Engineer: The target is a thioredoxin domain-containing protein from Batrachochytrium dendrobatidis: MVTPGTTIEAGDDLDAILRQAHHIPVIVDFYADWCGPCRILGPVLEKLVSANGKCILVKVNIDEAQEVSSRYQIASLPTVAAFRDGVLVDSFLGSRDPTFIKEFIEKISK

The starting binder is a nanobody: QVQLVESGGGLVQAEGSLRLSCLVSGDLSNVLAMGWYRQAPGKQREFVARIAVDGIIKYADSVRGRFTISKDNSKKTLYLQMGSLQPEDTAVYYCRLNRRRIYWGQGTQVTVSS

This is the structural model for those sequences.
């Protein structure tokens, strides 16, 4: 069972999580340990998703999730994608300021 | 806390079969997925097979049709039946469980001789 406001490390299990998140928006943070901007973005996303409480943050380390990384053909990091009922509904690339991220999360949570 | 213990590895001739087992202990509530990965010498760990909590199974293309993943919830055991083994299947095989965090076993060696 997936719980709004929480963070899950997906690895190659993103598809399973998306299937379990009926009517709960899922924000996916595609990252790698070598990605400097990812290390800044991740904690900000986690904090803001927790404060929002209406969606799930799913983290995918592309170096440890080969099947998922290949499927979504991630070209640049960080990539943040939002899903609703298994369908991609919005995304952004690169690190952004907290105001942008908060507004992104609020838009997806409506 | 969750612990994973693999068994069933060993040396087998090409075209042979092995069955790997993974005994899971600890709290199994909220398990999202269970699966098998493998790592050959000098290579990155790669996906082999997975059962998701909803029962949907995936296989890597390289093992589809030759390997079968299954589980027995009453025994808390995950299985990998490996058939038509080839030298390219030689690797350490790891049991993996996702329960919000990813847990790994210590691995069991499978060696396929030509």
């Amino acid at each position: 069972m997936v719980t709004p406001g929480t963070t899950i490390e997906a690895g190659d299990d993103l598809d399973a999580i998306l299937r379990q998140a009926h009517h709960i928006p899922v924000i996916v943070d595609f990252y790698a340990d070598w990605c400097g901007p990812c290390r800044i973005l991740g904690p900000v996303l986690e904090k803001l998703v927790s404060a929002n409480g209406k969606c799930i943050l799913v983290k995918v380390n592309i170096d440890e999730a080969q099947e998922v990384s290949s499927r979504y053909q991630i070209a640049s990091l960080p990539t943040v994608a939002a899903f609703r009922d298994g369908v991609l509904v919005d995304s952004f690339l690169g690190s952004r300021d907290p105001t942008f991220i908060k507004e992104f999360i609020e838009k997806i949570s409506k | 806390q969750v612990q994973l213990v693999e068994s069933g590895g060993g040396l087998v001739q090409a075209e042979g079969s092995l069955r790997l087992s993974c005994l899971v202990s600890g709290d199994l509530s909220n398990v999202l997925a269970m699966g098998w990965y493998r790592q050959a010498p000098g290579k990155q760990r790669e996906f082999v097979a997975r059962i998701a909590v909803d029962g949907i199974i995936k296989y890597a293309d390289s093992v589809r049709g030759r390997f079968t993943i299954s589980k027995d919830n009453s025994k808390k055991t995950l299985y990998l039946q490996m058939g038509s083994l080839q030298p390219e299947d030689t690797a350490v095989y790891y049991c993996r469980l996702n329960r919000r965090r990813i847990y790994w076993g210590q691995g069991t060696q499978v060696t396929v001789s030509s």

Where does it sit?

Analyst: Numbering sequentially along each chain, it covers the target's strand at Thr7 to Glu9, an acidic loop carrying Asp12 and Asp13, and a helix with Arg19 and Gln20. The binder's CDR3 lies along the strand, its Arg50 and Arg96 pair with target Asp13, and its CDR2 reaches the helix. All structures and outcomes here are computed, not measured.

Engineer: What do Asp54Glu and Arg100Pro do to the binder?

Analyst: They are expected to hurt badly, and the variant has no reliable placement. In the parent, meaning the best design so far, CDR2's Asp54 forms a salt bridge with target Arg19, and CDR3's Arg100 makes a backbone hydrogen bond with target Glu9. Proline could disrupt that backbone pairing, though the longer glutamate may also be responsible.

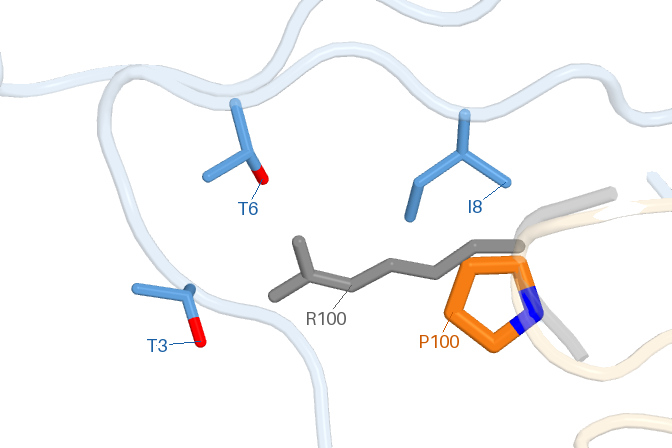
Arg100Pro laid onto the parent's pose near target Thr3, Thr6 and Ile8, with the old side chain gray, the new one orange and target residues blue. Each close-up shows one of several predicted models, with close polar atoms joined by dashes; the text follows the consensus of the predictions, so the two can differ.

Engineer: And Ala33Thr, in CDR1?

Analyst: This variant is more likely to bind, by the model, and becomes the parent. Alanine only rests against target Asp13, whereas threonine also hydrogen-bonds to it, so a small hydroxyl donor seems to suit that carboxylate. Binder Arg50 and Asp54 gain hydrogen bonds too, although Ile102 loses its packing against target Glu9.

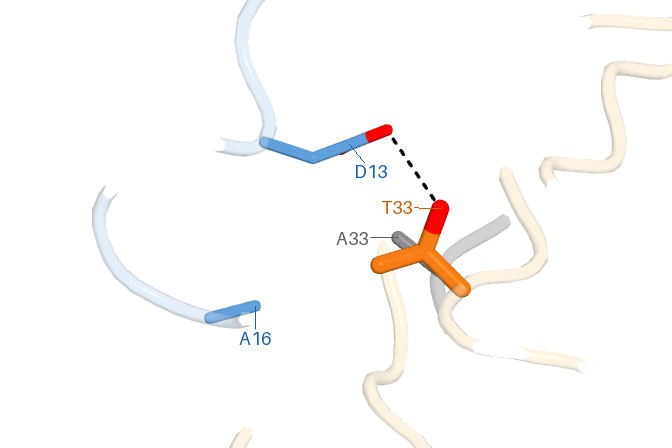
Ala33Thr beside target Asp13 and Ala16.

Engineer: What about Val53Ala with Arg101Lys?

Analyst: The pair is expected to help greatly, and both carry forward. In CDR2, valine presses against target Gln20, while alanine only grazes it, and the backbone of binder Leu32 gains a hydrogen bond to that glutamine. Less bulk may let the loops settle closer. In CDR3, Lys101 brushes target Glu9 where arginine has no lasting contact, so the credit could be shared.

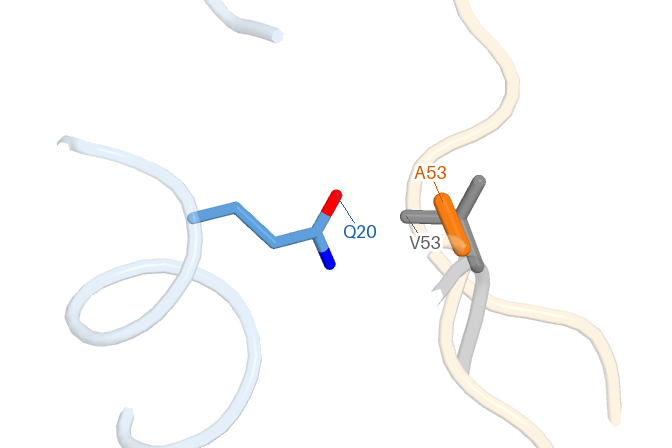
Val53Ala next to target Gln20.

Engineer: How do Asp54Asn and Arg96Asn fare?

Analyst: By the model, binding is far less likely, and no dependable pose emerges. The changes remove the charges behind Asp54's salt bridge to target Arg19 and, in CDR3, Arg96's to target Asp13. Asparagine can hydrogen-bond but cannot form an ion pair, and either loss could explain the result.

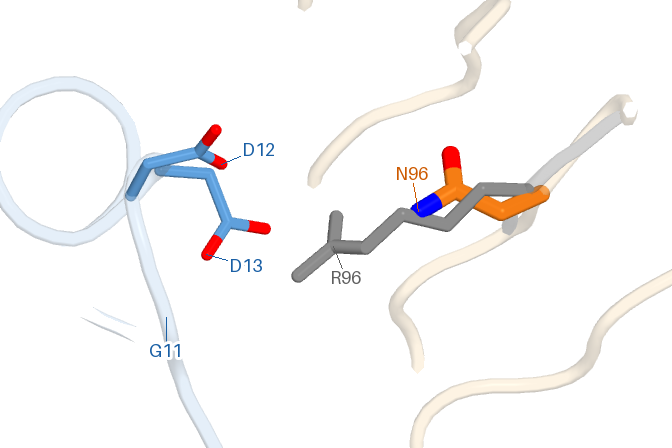
Arg96Asn laid onto the parent's pose near target Gly11, Asp12 and Asp13.

Engineer: What does Ala53Leu do alone?

Analyst: It is expected to hurt, so alanine stays. Leucine turns a glancing contact with target Gln20 into real packing, much like the original valine. Extra contact is not always useful: a bulky hydrophobic group here probably crowds the polar glutamine.

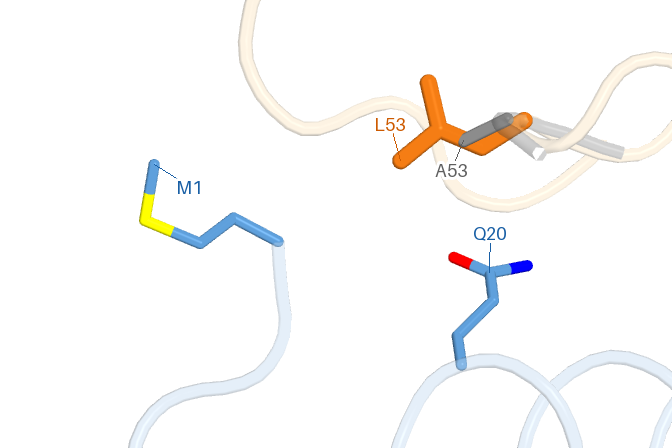
Ala53Leu with target Met1 and Gln20.

Engineer: And Ile56Glu with Arg100Lys?

Analyst: That variant is less likely to bind, by the model. In CDR2, Glu56 keeps isoleucine's packing against target Arg19 and adds a salt bridge, but it also lies near target Asp15, where repulsion may outweigh the gain. Binder Arg50 shifts as well, pairing with target Asp15 and approaching the like-charged Arg19. Lys100 preserves the backbone bond to target Glu9.

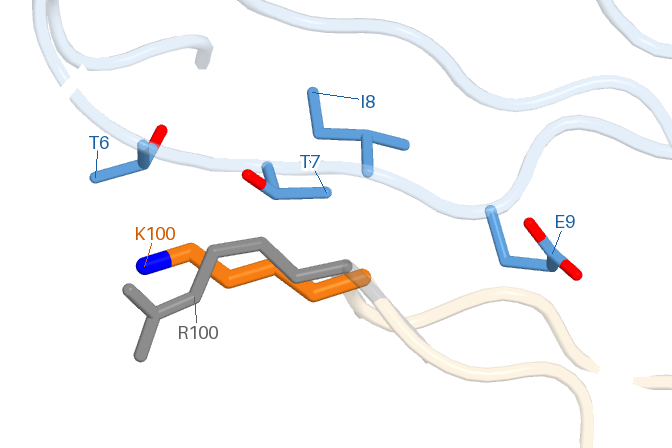
Arg100Lys along target Thr6 to Glu9.

Engineer: Suppose Arg100Lys comes with Ile102Asn.

Analyst: Together they are expected to hurt severely. Lys100 again keeps the backbone pairing. In CDR3, Asn102 hydrogen-bonds to the backbone of target Glu9 but lacks isoleucine's packing on Glu9 and Ala10. Losing that nonpolar cover is a plausible cause, although neither change is isolated.

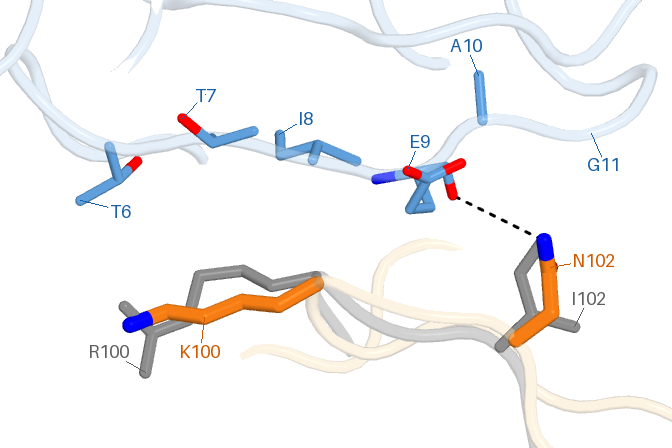
Arg100Lys and Ile102Asn along target Thr6 to Gly11.

Engineer: What happens with Ala53Gly and Lys58Glu?

Analyst: The model makes binding more likely, and this is the new parent. Gly53 replaces alanine's faint touch on target Gln20 with a backbone hydrogen bond, and binder Asp54 now lies against that glutamine too. Further along CDR2, Lys58 has no stable contact in the previous parent, while Glu58 just reaches target Ala16 and Arg19. Both a closer backbone and a negative charge near that arginine could contribute.

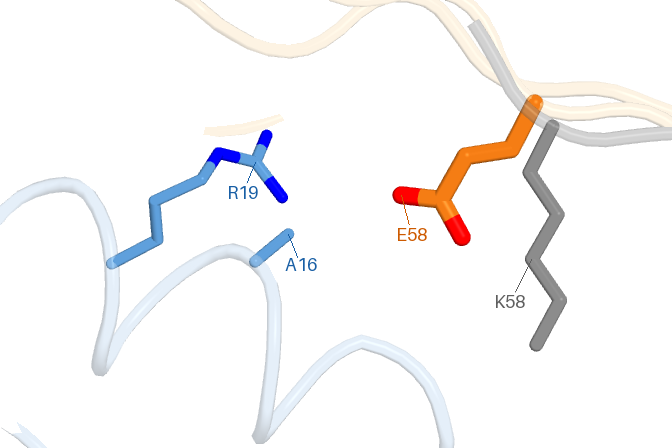
Lys58Glu near target Ala16 and Arg19.

Engineer: How about Ala52Arg, also in CDR2?

Analyst: It is expected to hurt. Alanine only skims the target helix, whereas arginine lies on its Ala16 and Arg19, bringing positive charges together. Binder Asp54 loses its salt bridge to target Arg19 and its packing on Gln20, and binder Ile56 comes off Arg19. Bulk and repulsion probably unsettle these neighbors.

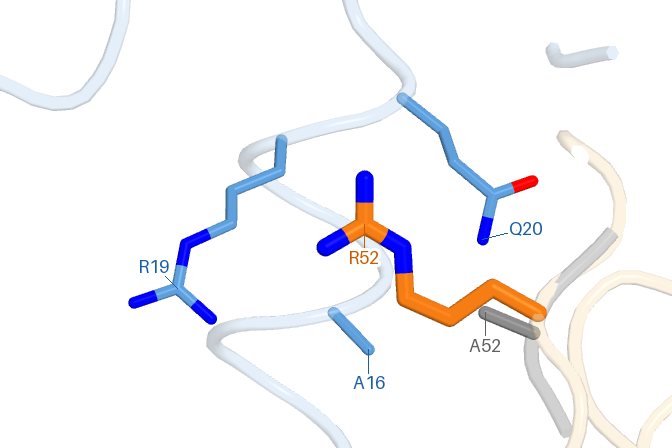
Ala52Arg with target Ala16, Arg19 and Gln20.

Engineer: And Thr33Ile with Ile56Met?

Analyst: Binding becomes less likely, by the model. Ile33 still touches target Asp13 but has no hydroxyl to bond with it, and target Asp12 loses its contacts with binder Tyr37 and its salt bridge with binder Arg50. Met56 covers target Arg19 as isoleucine does, which makes position 33 the likelier cause.

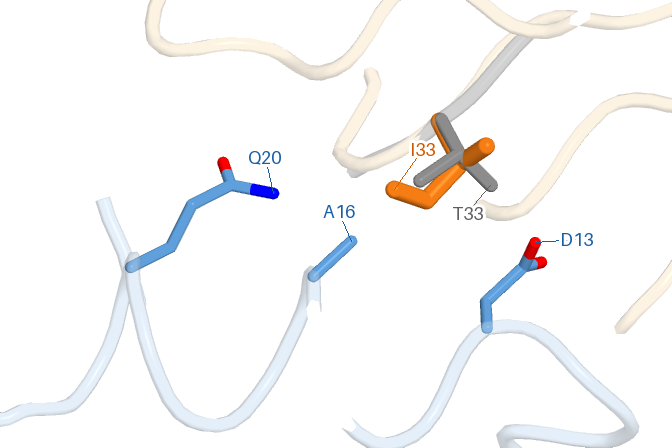
Thr33Ile beside target Asp13, Ala16 and Gln20.

Engineer: What does Arg100Ala do?

Analyst: It is expected to make little difference, and the parent keeps arginine. Alanine gives up contacts with target Thr6 and Thr7, rests on Ile8 instead, and retains the backbone bond to Glu9. This suggests that the main chain matters more than the side chain here, which fits the suspicion about proline.

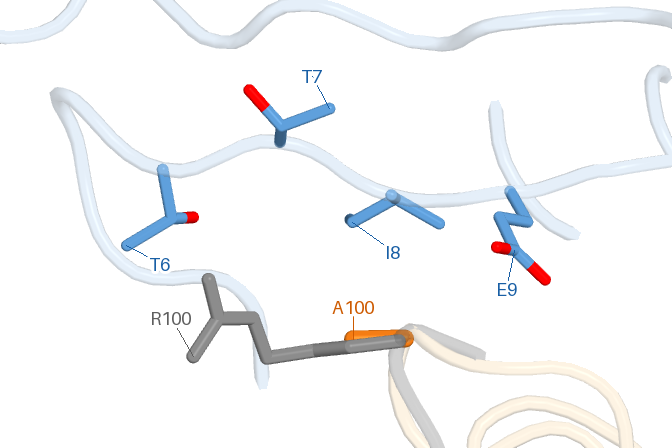
Arg100Ala along target Thr6 to Glu9.

Engineer: What about Arg50His with Asn98Asp?

Analyst: The variant is far less likely to bind, by the model, and cannot be placed with confidence. The parent's Arg50, in CDR2, forms a salt bridge with target Asp12, while its Asn98, in CDR3, hydrogen-bonds to target Asp13 and the Glu9 backbone. Removing a positive charge and adding a negative one probably suits this acidic loop poorly.

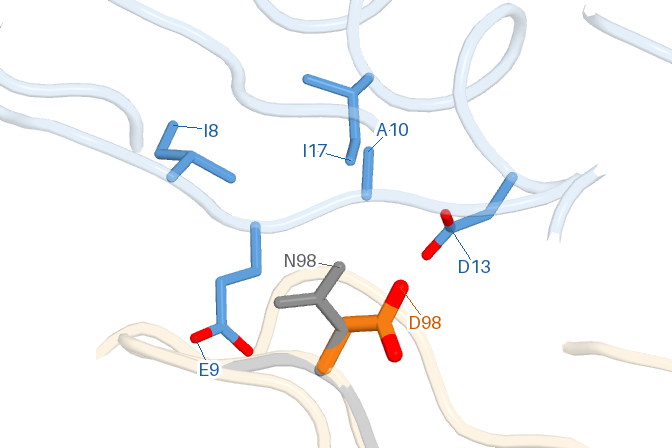
Asn98Asp laid onto the parent's pose near target Glu9, Ala10 and Asp13.

Engineer: And Gly53Ala with Ile102Asp?

Analyst: These are expected to hurt. Ala53 loses glycine's backbone bond to target Gln20. Asp102 gives up isoleucine's contacts with target Glu9 and Ala10 and puts a negative charge near Asp13, which also loses its hydrogen bond with binder Asn98. Either change could account for the decline.

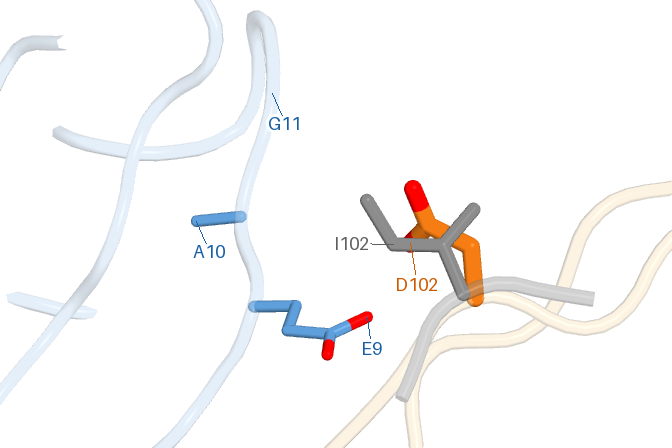
Ile102Asp near target Glu9, Ala10 and Gly11.

Engineer: How do Asp54Ser and Arg96Asp fare?

Analyst: They are expected to hurt greatly, leaving no trustworthy pose. Serine cannot replace Asp54's salt bridge to target Arg19, and Asp96 puts an acid where arginine pairs with target Asp13. As with the asparagine variant, both bridges are removed together, so their separate importance is unresolved.

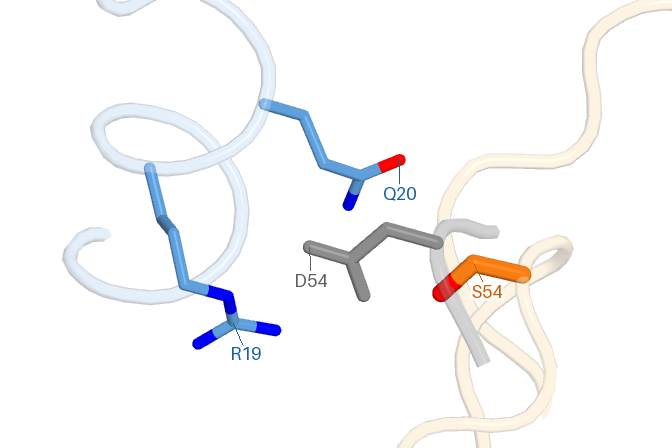
Asp54Ser laid onto the parent's pose beside target Arg19 and Gln20.

Engineer: What of Ile56Val and Ile102Leu?

Analyst: The variant is about as likely to bind as the parent, by the model, and is not carried forward. Val56 still lies against target Arg19, and Leu102 against target Glu9, though without isoleucine's backbone bond or its contact with target Ala10. Both positions appear to tolerate a similar aliphatic side chain.

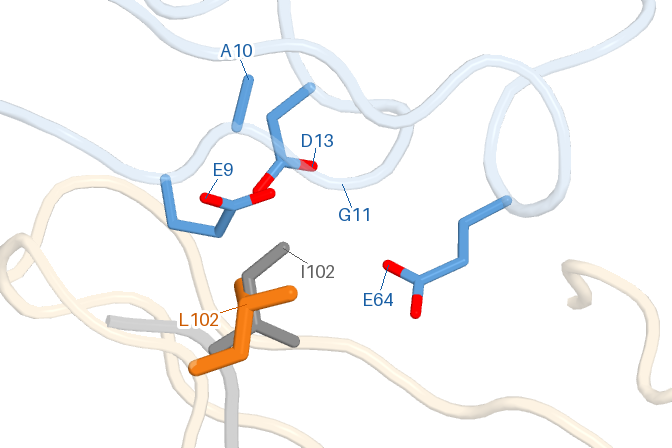
Ile102Leu with target Glu9, Ala10, Gly11 and Asp13.

Engineer: And Ala52Asp with Glu58Phe?

Analyst: That combination is expected to hurt, despite firmer contacts at both positions. Asp52 meets target Ala16 and forms a salt bridge with Arg19, and Phe58 leans on the same arginine. However, target Asp12 loses its contacts with the binder's framework Tyr37 and its salt bridge with binder Arg50. Gains at the helix may come at the acidic loop's expense.

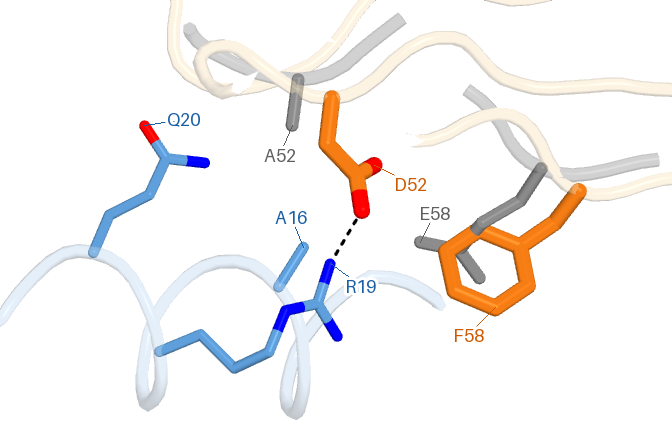
Ala52Asp and Glu58Phe near target Ala16, Arg19 and Gln20.

Engineer: What does Arg96Lys do?

Analyst: No clear effect is expected, so arginine stays. Lysine keeps the salt bridge to target Asp13 and also pairs with Asp12, while binder Lys101 and Ile102 lose some contact with target Glu9 and Ala10. Either positive side chain seems to serve.

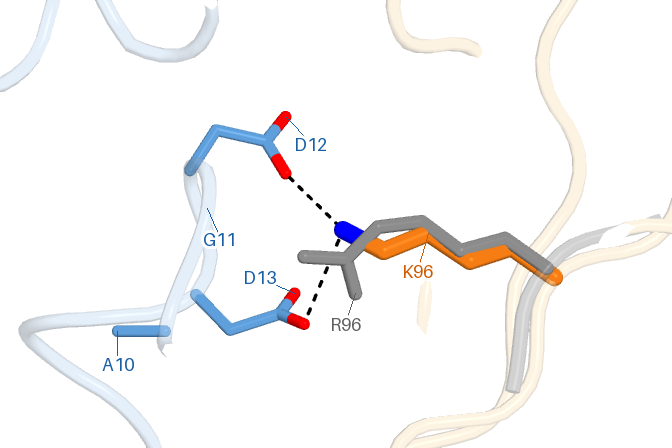
Arg96Lys beside target Ala10 to Asp13.

Engineer: How about Asn30Glu with Arg100Phe?

Analyst: By the model, the likelihood of binding hardly moves, and the parent stands. In CDR1, Asn30 scarcely reaches target Met1, and glutamate finds no steady partner. Phe100 loses arginine's bond to target Thr7, but lies on Thr6 and Ile8 and keeps the backbone pairing with Glu9, again suggesting latitude in this side chain.

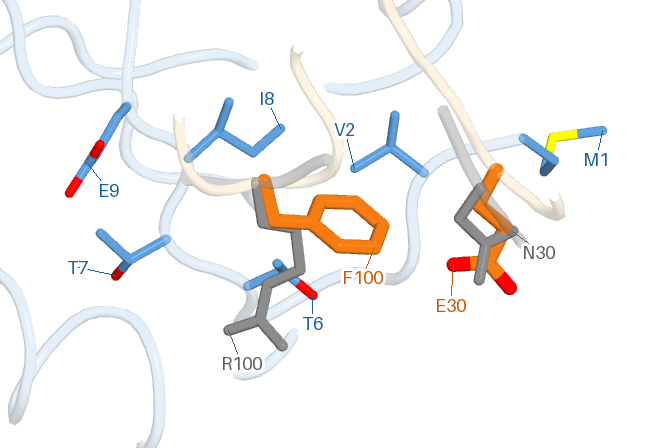
Arg100Phe and Asn30Glu with target Met1, Val2 and Thr6 to Glu9.

Engineer: And Leu32Ser with Arg96Val?

Analyst: Binding is much less likely, by the model, with no convincing placement. In CDR1, serine removes the hydrophobic side chain that Leu32 sets against target Ile8, while valine cannot make Arg96's salt bridge to target Asp13. Every variant without a positive charge at 96 fares very badly, but each carries a second change.

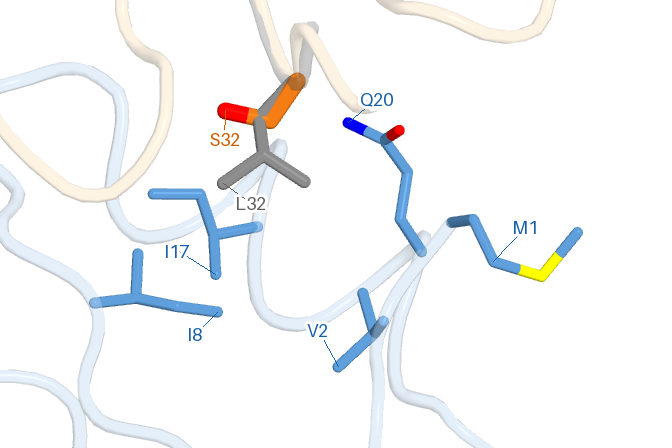
Leu32Ser laid onto the parent's pose near target Ile8, Ile17 and Gln20.

Engineer: Which design comes out best overall?

Analyst: The one carrying Ala33Thr, Val53Gly, Lys58Glu and Arg101Lys. By the model it is far more likely to bind than the starting nanobody, and its interface is confidently predicted. Its sequence is: QVQLVESGGGLVQAEGSLRLSCLVSGDLSNVLTMGWYRQAPGKQREFVARIAGDGIIEYADSVRGRFTISKDNSKKTLYLQMGSLQPEDTAVYYCRLNRRKIYWGQGTQVTVSS

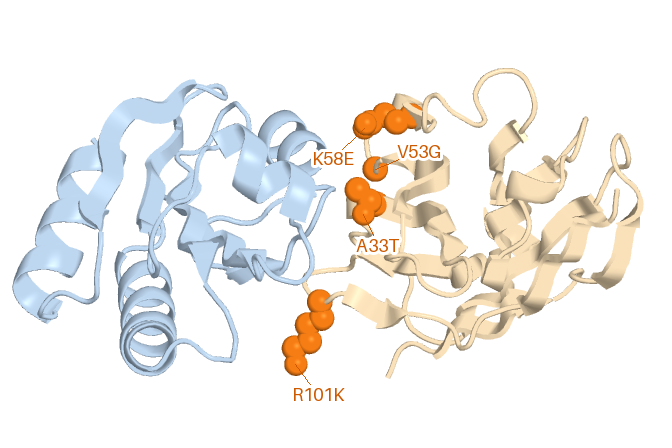
The final complex, with the target pale blue, the binder pale orange and side chains that differ from the start as orange spheres.

Engineer: So what does this target want from a binder?

Analyst: At the target's Asp12 and Asp13, the predictions favor positive charges and hydrogen-bond donors: binder Arg50, arginine or lysine at 96, Thr33, Tyr37 and Asn98. Of these, only Thr33 has its benefit isolated by a single change.

Along the target's strand, they favor backbone pairing from binder position 100, where arginine, alanine and phenylalanine all appear acceptable. Nonpolar packing accompanies it, with binder Leu32 on target Ile8 and isoleucine or leucine at 102 on target Glu9.

At the target's Arg19 and Gln20, they favor a compact binder CDR2, with alanine at 52, glycine at 53, Asp54 for the salt bridge and isoleucine or valine at 56. Binder Glu58 and Lys101 are retained, but their own contributions are uncertain.

The predictions disfavor bulk at binder position 53 and arginine at 52. With less certainty, because the changes come in pairs, they also disfavor proline at 100, polar residues at 102, losing the positive charge at 96, and acids facing the target's acidic loop.